# Designing an antibody against a transposase HTH domain

The target was a transposase IS30-like HTH domain-containing protein from Oscillospiraceae.

Target sequence: MAKHMTQDDRKVLEARYNAGQSVAGIARAMSFNYSTIYKELKRGDTGKMDANGRAGYSAELGQKRLYNAKQRLRYRADCPEE

Starting antibody Fv, with heavy (H:) and light (L:) chains each numbered sequentially: VH: QVQLQESGAELVRPGASVKLSCKASGYNFTVSDMNWVKQRPGQGLEWIGNILAQDGVTNYNQKFKDKATLTVDKSSNTAYIQLSSPTSEDSAVYYCTRMDRGPMYWGQGTTLTVSA VL: DIQLTQSPALMSASPGEKVTMTCSASSSVDSIYWYQQKPRSSPKPWIYLTSNLASGVPARFSGSGSGTSYSLTISSMEAEDAATYYCQQHDVSTSTFGGGTKLELK

In silico complex, binder last:
């Protein structure tokens, strides 16, 4: 199921992930596909190991990187003041 | 730190059910997965399946679906793999591992020998 | 299921040589994990999430790749690097290992 994550969903993901919950457990609890959770964790990857011994996640980074990617797709370099 | 302590080597006759254990410490076992991996002598690694300790939900490699049963005991932070109707093909080292977006933590492995 | 093919299955390198081995996925994956295994020992975490070195792994090791093509590189072979290296994907709720690359000291 290709359900899209809201920023509230990212905050819930962050809380569950920081508590040490597995990716599979989070996906089931939040009713997202495993791959959706895994890709979001990659998008918001802090580049640091977290207290649970795995790659850290930030909901703020996830949201920011998604927003920035969408703005680049909408940008028109030849359209300075439309 | 994360530690996975597996049970000792087992020697069993064909058909005698066997249950191997993996005691975990150093992380929140209850909310995490435990994975099991098989390695026959001189061969590669095969993922058997995993179990989420919180609710006991399992995912299996189809090859092992009718061979392996994964369970957990949350009160003792222990994961188990039970092998049904063992044959010589089940002789291998069995590892428990924590697989979750970081360095995998491996138990020391349990050698199972199935002899006639 | 995603199949991982490691190449070559067997290779040799002299001390100081650059070593590159590959892991190819049957469909796109987001990341690959690497393990080092020596005889009579359990596999050791080596590289996680494609490019991050596990604790204690020498800086001469690196990982890279995306999509279906991933590699592990040793910038300068050392005798202690002789081992079998396995790749793994964990992108779906099931997991898969590659068949391994055995690296021997020449």
């Amino acid at each position: 199921m290709a359900k899209h994550m809201t920023q509230d969903d990212r905050k819930v993901l962050e809380a569950r992930y920081n508590a040490g919950q597995s990716v599979a457990g989070i996906a089931r609890a939040m009713s997202f596909n495993y791959s959706t959770i895994y890709k979001e964790l990659k998008r918001g990857d802090t580049g640091k190991m977290d207290a649970n011994g795995r790659a850290g996640y930030s909901a703020e980074l996830g949201q920011k990187r998604l927003y920035n990617a969408k703005q680049r797709l909408r940008y028109r370099a030849d359209c300075p003041e439309e | 730190q994360v530690q996975l302590q597996e049970s000792g080597a087992e020697l069993v006759r064909p058909g005698a059910s066997v249950k191997l254990s993996c005691k975990a410490s150093g992380y929140n076992f209850t909310v995490s997965d435990m994975n099991w991996v098989k390695q026959r002598p001189g061969q590669g690694l095969e993922w058997i399946g995993n179990i989420l300790a919180q609710d006991g939900v399992t995912n299996y490699n189809q090859k092992f679906k009718d061979k392996a049963t994964l369970t957990v005991d949350k009160s003792s932070n222990t994961a188990y793999i039970q092998l049904s109707s063992p044959t010589s093909e089940d002789s291998a080292v069995y590892y428990c591992t924590r697989m979750d977006r970081g360095p995998m933590y491996w138990g020391q492995g349990t050698t199972l020998t199935v002899s006639a | 299921d995603i199949q991982l093919t490691q190449s070559p299955a067997l290779m040799s390198a002299s001390p100081g040589e650059k070593v590159t081995m590959t892991c190819s996925a049957s469909s796109s994956v987001d990341s690959i994990y690497w393990y080092q295994q020596k005889p009579r020992s359990s596999p050791k975490p080596w590289i996680y999430l494609t490019s991050n070195l596990a604790s204690g792994v020498p800086a001469r090791f690196s990982g890279s790749g995306s999509g279906t093509s991933y590699s592990l590189t040793i910038s300068s072979m050392e005798a202690e690097d002789a081992a079998t290296y396995y790749c793994q994907q964990h992108d779906v709720s099931t997991s898969t290992f590659g068949g391994g690359t055995k690296l021997e000291l020449k």

All structures and effects on binding described here were computed, and none has been tested by experiment.

## CDR-H2 and the target's Ser22–Arg28 stretch

The first candidate carried H:L52D. The original leucine only grazed the target's Ser22, Gly25 and Arg28. The variant was predicted to bind more avidly than the starting design. H:Asp52 formed a salt bridge with Arg28, hydrogen-bonded to Ser22 and the Gly25 backbone, and rested against Ala24. A small carboxylate apparently suited polar partners that leucine could not satisfy, and this became the best design so far.

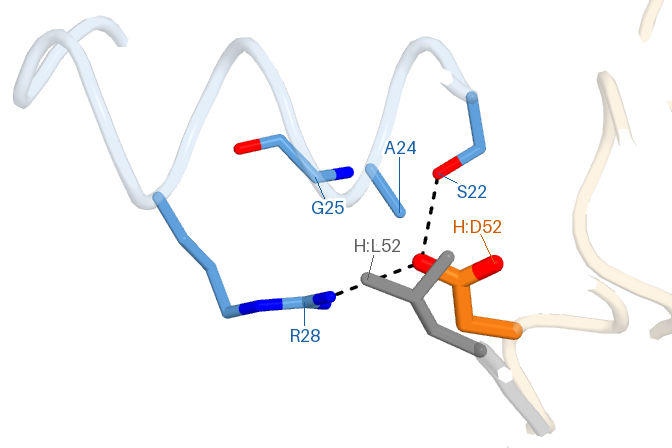
H:L52D beside target Ser22, Ala24, Gly25 and Arg28, with the old side chain gray, the new one orange and target residues blue. Here and below, any dashes link polar atoms that lie close in one sampled model; a bond that most other predictions lack is treated as absent in the text.

The next candidate combined H:D52Y, replacing that aspartate, with H:D100S, at a CDR-H3 residue that brushed target Arg54 and Ala55. The model said the pair greatly weakened the interface, and it could not place the antibody reliably. Losing the Arg28 salt bridge was a plausible cause, although the two effects could not be separated.

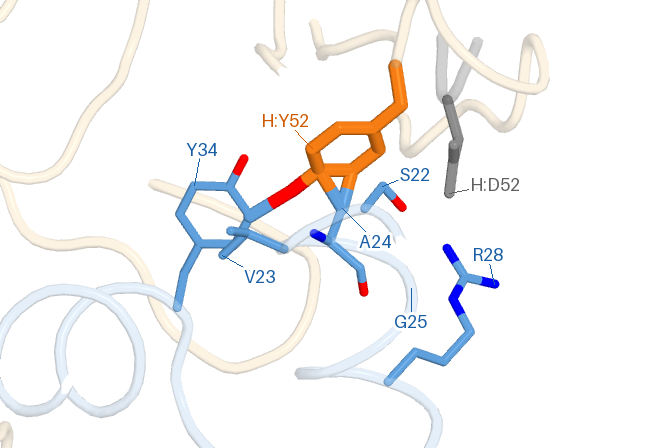
H:D52Y with target Ser22, Val23, Ala24, Gly25, Arg28 and Tyr34.

H:D52F alone exchanged the same aspartate, with its hydrogen bonds and salt bridge, for an aromatic ring. Predicted binding was impaired. The phenylalanine lay against Gly25 and Arg28, and the antibody shifted on the target. Nonpolar contact seemed a poor substitute for the polar network.

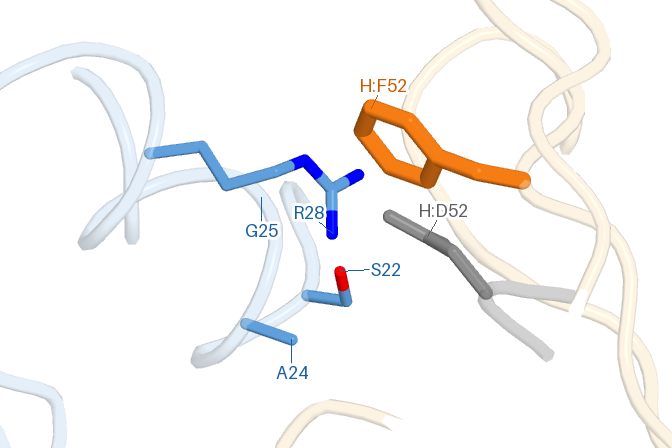
H:D52F with target Ser22, Ala24, Gly25 and Arg28.

H:D52N kept the shape of Arg28's partner but removed its charge. Compared with the best design so far, it was predicted to reduce affinity. Asparagine still reached Ser22 and Ala24, but lost the salt bridge and the bond to Gly25. Because the two side chains are so alike, this was the clearest suggestion that the charge itself mattered.

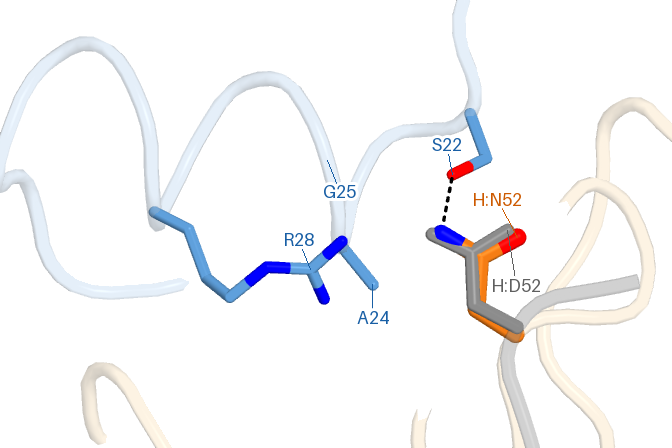
H:D52N with target Ser22, Ala24, Gly25 and Arg28.

Another candidate paired H:D52K with H:D33M. H:Asp33, in CDR-H1, had touched target Ala24 and hydrogen-bonded to Tyr34. In the prediction, these mutations made the antibody far less sticky toward the target, and no dependable binding arrangement emerged. Lysine would be expected to repel Arg28, and methionine could not readily replace the bond to Tyr34, so either might have contributed. H:Asp52 stayed.

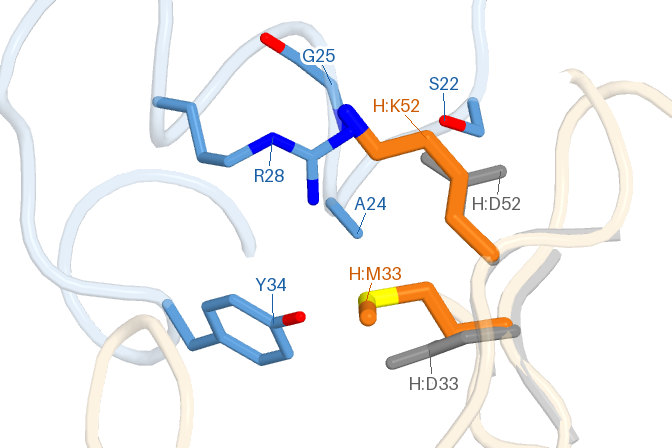
H:D52K and H:D33M, laid onto the earlier design's pose, with target Ser22, Ala24, Gly25, Arg28 and Tyr34.

## The heavy-chain loops around Tyr34, Arg54 and Gln21

H:N50R and H:D100Q changed two lightly engaged residues, the former near target Tyr34 and the latter near Arg54 and Ala55. This variant was predicted to bind less avidly than the best design so far. H:Arg50 met Tyr34 and H:Gln100 met Arg54, but contacts disappeared elsewhere, including the backbone hydrogen bond between H:Val31 and target Val23. The longer side chains may have disturbed the fit of neighboring loops.

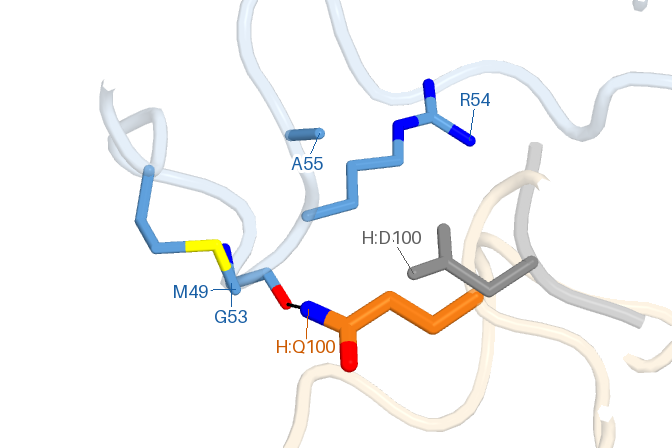
H:D100Q with target Met49, Gly53, Arg54 and Ala55.

H:D100G removed the side chain that skimmed Arg54 and Ala55. The model said this left the interface about as strong as before. Glycine made only a faint contact with target Tyr38. The aspartate therefore seemed dispensable, which cast more suspicion on the partner mutations in the earlier pairs involving this position. The best design so far kept H:Asp100.

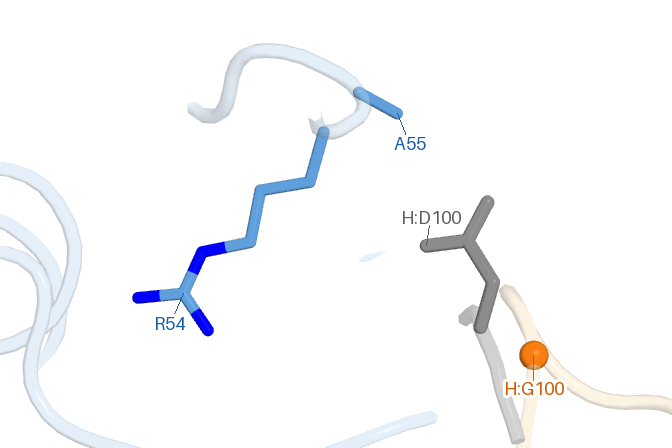
H:D100G with target Arg54 and Ala55.

H:Y27Q came together with H:V57Y. The tyrosine had sat loosely by target Asn52 and Gly53, and the valine against Arg28. Binding was predicted to be essentially unchanged. H:Gln27 found no lasting partner, while H:Tyr57 took over the contact with Arg28. Both positions appeared tolerant, though opposing effects could have canceled, and neither mutation was kept.

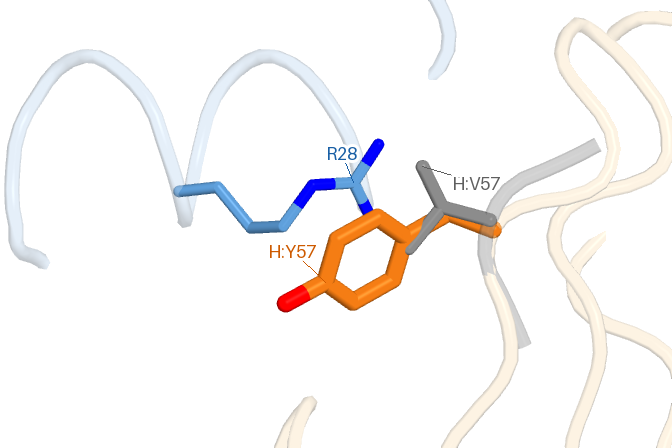
H:V57Y with target Arg28.

H:Q54H replaced a CDR-H2 glutamine that touched target Gln21 and hydrogen-bonded to the backbone of Gly20 and Ser22. It was predicted to preserve affinity. Histidine made only glancing contact with Ala19, Gly20 and Gln21, but H:Asp33 gained a hydrogen bond to Ser22 and a salt bridge with Arg28. These may have offset the loss. The glutamine was retained.

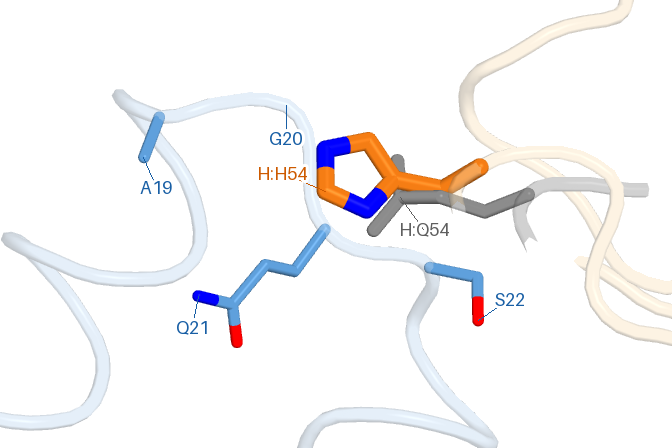
H:Q54H with target Ala19, Gly20, Gln21 and Ser22.

## CDR-L2 and the target's Lys39

L:T50E altered a threonine that had no consistent contact with the target. In the model, it made the antibody stickier. The glutamate formed a salt bridge with Lys39, presumably because it had both the reach and the charge that threonine lacked. Heavy-chain contacts also rearranged, with H:Met99 meeting target Tyr34 and H:Arg101 bonding to Tyr17. L:Glu50 joined H:Asp52 in the best design so far.

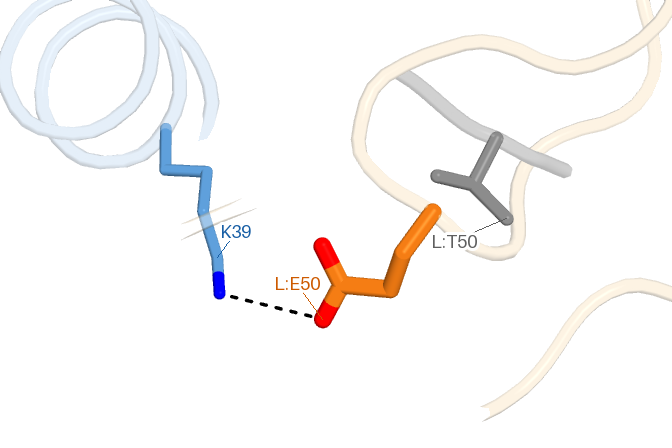
L:T50E with target Lys39.

## CDR-H1 and the light-chain loops near Tyr34

The next candidate combined H:V31D with H:D52L. H:Val31 had lain against target Arg54 and bonded to it through the backbone, while H:Asp52 still engaged Ser22, Ala24 and Arg28. The variant was predicted to bind far less avidly, and its position on the target could not be modeled with confidence. Returning to leucine undid an earlier gain and probably explained part of the drop. The share due to H:Asp31 remained unknown.

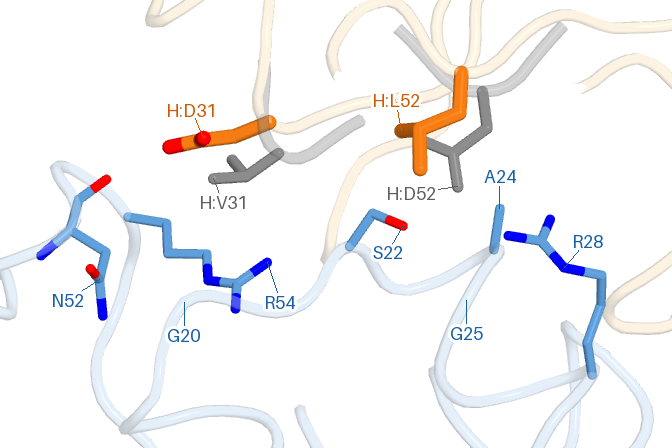
H:V31D and H:D52L, laid onto the earlier design's pose, with target Gly20, Ser22, Ala24, Gly25, Arg28, Asn52 and Arg54.

L:H90N shortened a CDR-L3 residue whose ring rested against target Tyr34. The model said the interface remained about equally strong. Asparagine scarcely reached the tyrosine, and H:Met99 lost its contact there too. The contacts did not explain why these losses cost so little. The histidine stayed.

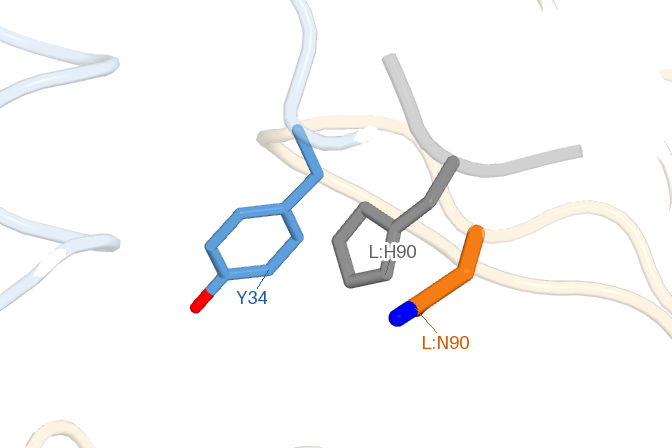
L:H90N with target Tyr34.

H:V31F enlarged the valine beside target Arg54. Predicted binding was about unchanged. Phenylalanine spread across Gly20, Asn52 and Arg54, and its backbone hydrogen-bonded to that of Val23. The site evidently had room for a larger hydrophobic group without rewarding it, and valine was retained.

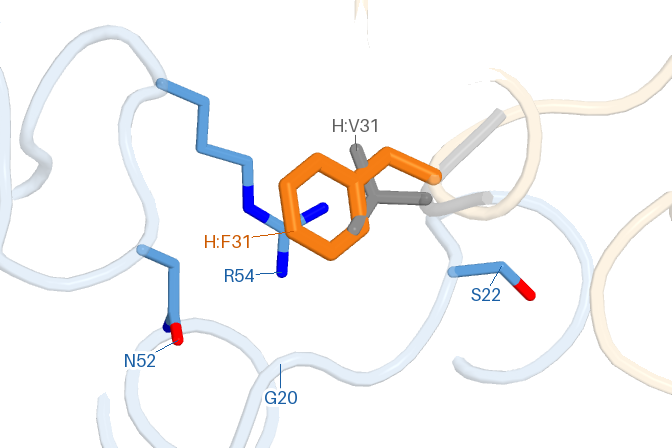
H:V31F with target Gly20, Ser22, Asn52 and Arg54.

L:D30N was paired with L:S93M. The CDR-L1 aspartate had touched and hydrogen-bonded to target Thr36, whereas the CDR-L3 serine had no regular partner. Compared with the best design so far, the pair was predicted to enhance affinity. L:Asn30 hydrogen-bonded to Ser35 and made a backbone-mediated bond with Lys39, while L:Met93 settled against Tyr34. An amide can both donate and accept hydrogen bonds, and a flexible methionine fits well against aromatic rings, so either could have helped. Both were carried forward.

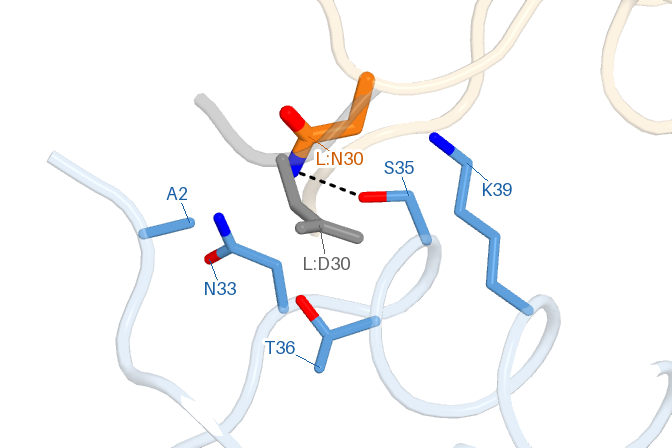
L:D30N with target Ala2, Asn33, Ser35, Thr36 and Lys39.

H:V31S replaced a valine that by now touched target Gly20, Asn52 and Arg54 and made backbone hydrogen bonds with Val23 and Arg54. In the prediction, it left the antibody less sticky. Serine kept only the interactions with Arg54. Taken with the phenylalanine result, this suggested that the position needed at least the nonpolar bulk of valine, which stayed in place.

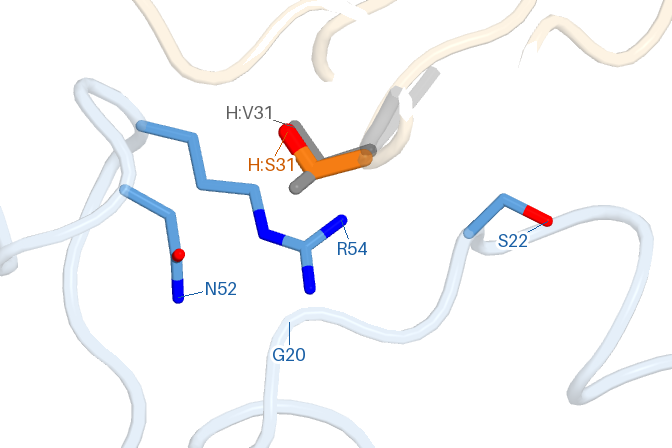
H:V31S with target Gly20, Ser22, Asn52 and Arg54.

## CDR-H3 and CDR-L1 along the target's Ser35–Asp45 stretch

H:R101H came with L:S31E. The arginine had stretched across target Tyr38, Leu41, Lys42, Asp45 and Ala55, forming a salt bridge with Asp45 and hydrogen bonds to the Leu41 and Ala55 backbone. The serine had only brushed Ser35 and Lys39. The variant was predicted to bind far less avidly than the best design so far. Histidine kept much of the surface contact but none of those polar bonds. L:Glu31 gained a salt bridge with Lys39, yet L:Asn30 lost its bond to that residue and L:Asp91 its backbone bond to Tyr34. Losing the long, charged arginine seemed the likelier cause, although the glutamate could also have been disruptive.

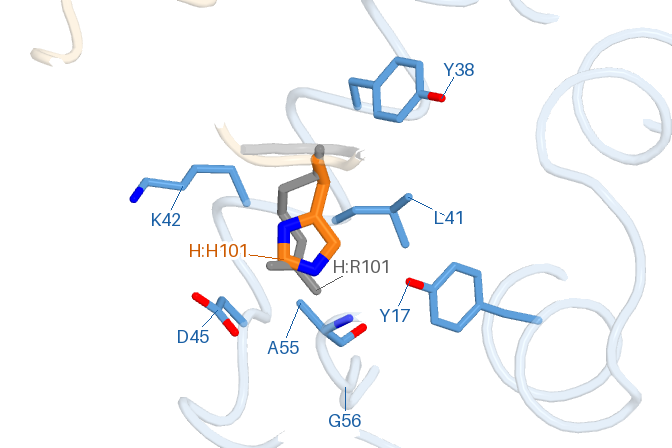
H:R101H with target Tyr17, Tyr38, Leu41, Lys42, Asp45, Ala55 and Gly56.

## What the target wanted from a binder

The best design overall carried H:L52D, L:T50E, L:D30N and L:S93M. It was predicted to bind far better than the starting antibody, with moderate confidence in the modeled interface.

Final sequence: VH: QVQLQESGAELVRPGASVKLSCKASGYNFTVSDMNWVKQRPGQGLEWIGNIDAQDGVTNYNQKFKDKATLTVDKSSNTAYIQLSSPTSEDSAVYYCTRMDRGPMYWGQGTTLTVSA VL: DIQLTQSPALMSASPGEKVTMTCSASSSVNSIYWYQQKPRSSPKPWIYLESNLASGVPARFSGSGSGTSYSLTISSMEAEDAATYYCQQHDVMTSTFGGGTKLELK

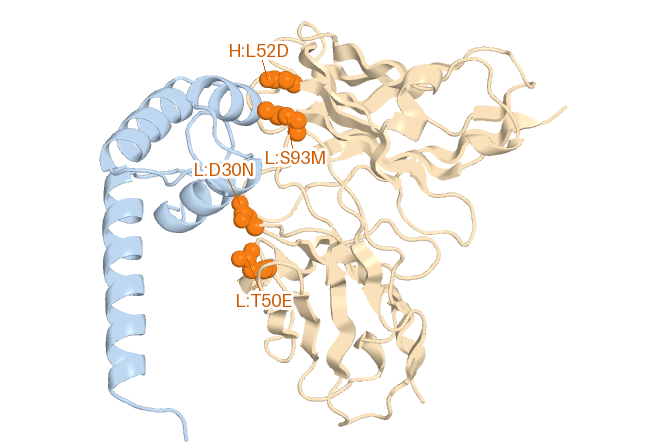
The whole final complex, with the target pale blue, the antibody pale orange and side chains that differ from the start as orange spheres.

The predictions most clearly favored acidic side chains placed against the target's basic residues. Aspartate at H:52 paired with Arg28, alongside H:Asp55, while also bonding to Ser22, and glutamate at L:50 reached Lys39. Placement appeared to matter, since the aspartate near Arg54 at H:100 could be removed with little predicted effect.

The predictions also favored a hydrophobic residue at H:31, where valine sufficed, and the combination of asparagine at L:30 beside Ser35 with methionine at L:93 against Tyr34. Arginine at H:101 appeared worth keeping for its reach to Asp45 and the nearby backbone, although it was never changed alone. H:54 and L:90 tolerated the substitutions tried, as did H:27 and H:57 together.

The changes to avoid, according to the models, were loss of the negative charge at H:52 and a small polar residue at H:31. The pairs H:N50R with H:D100Q and H:R101H with L:S31E were also disfavored, even though each created new contacts.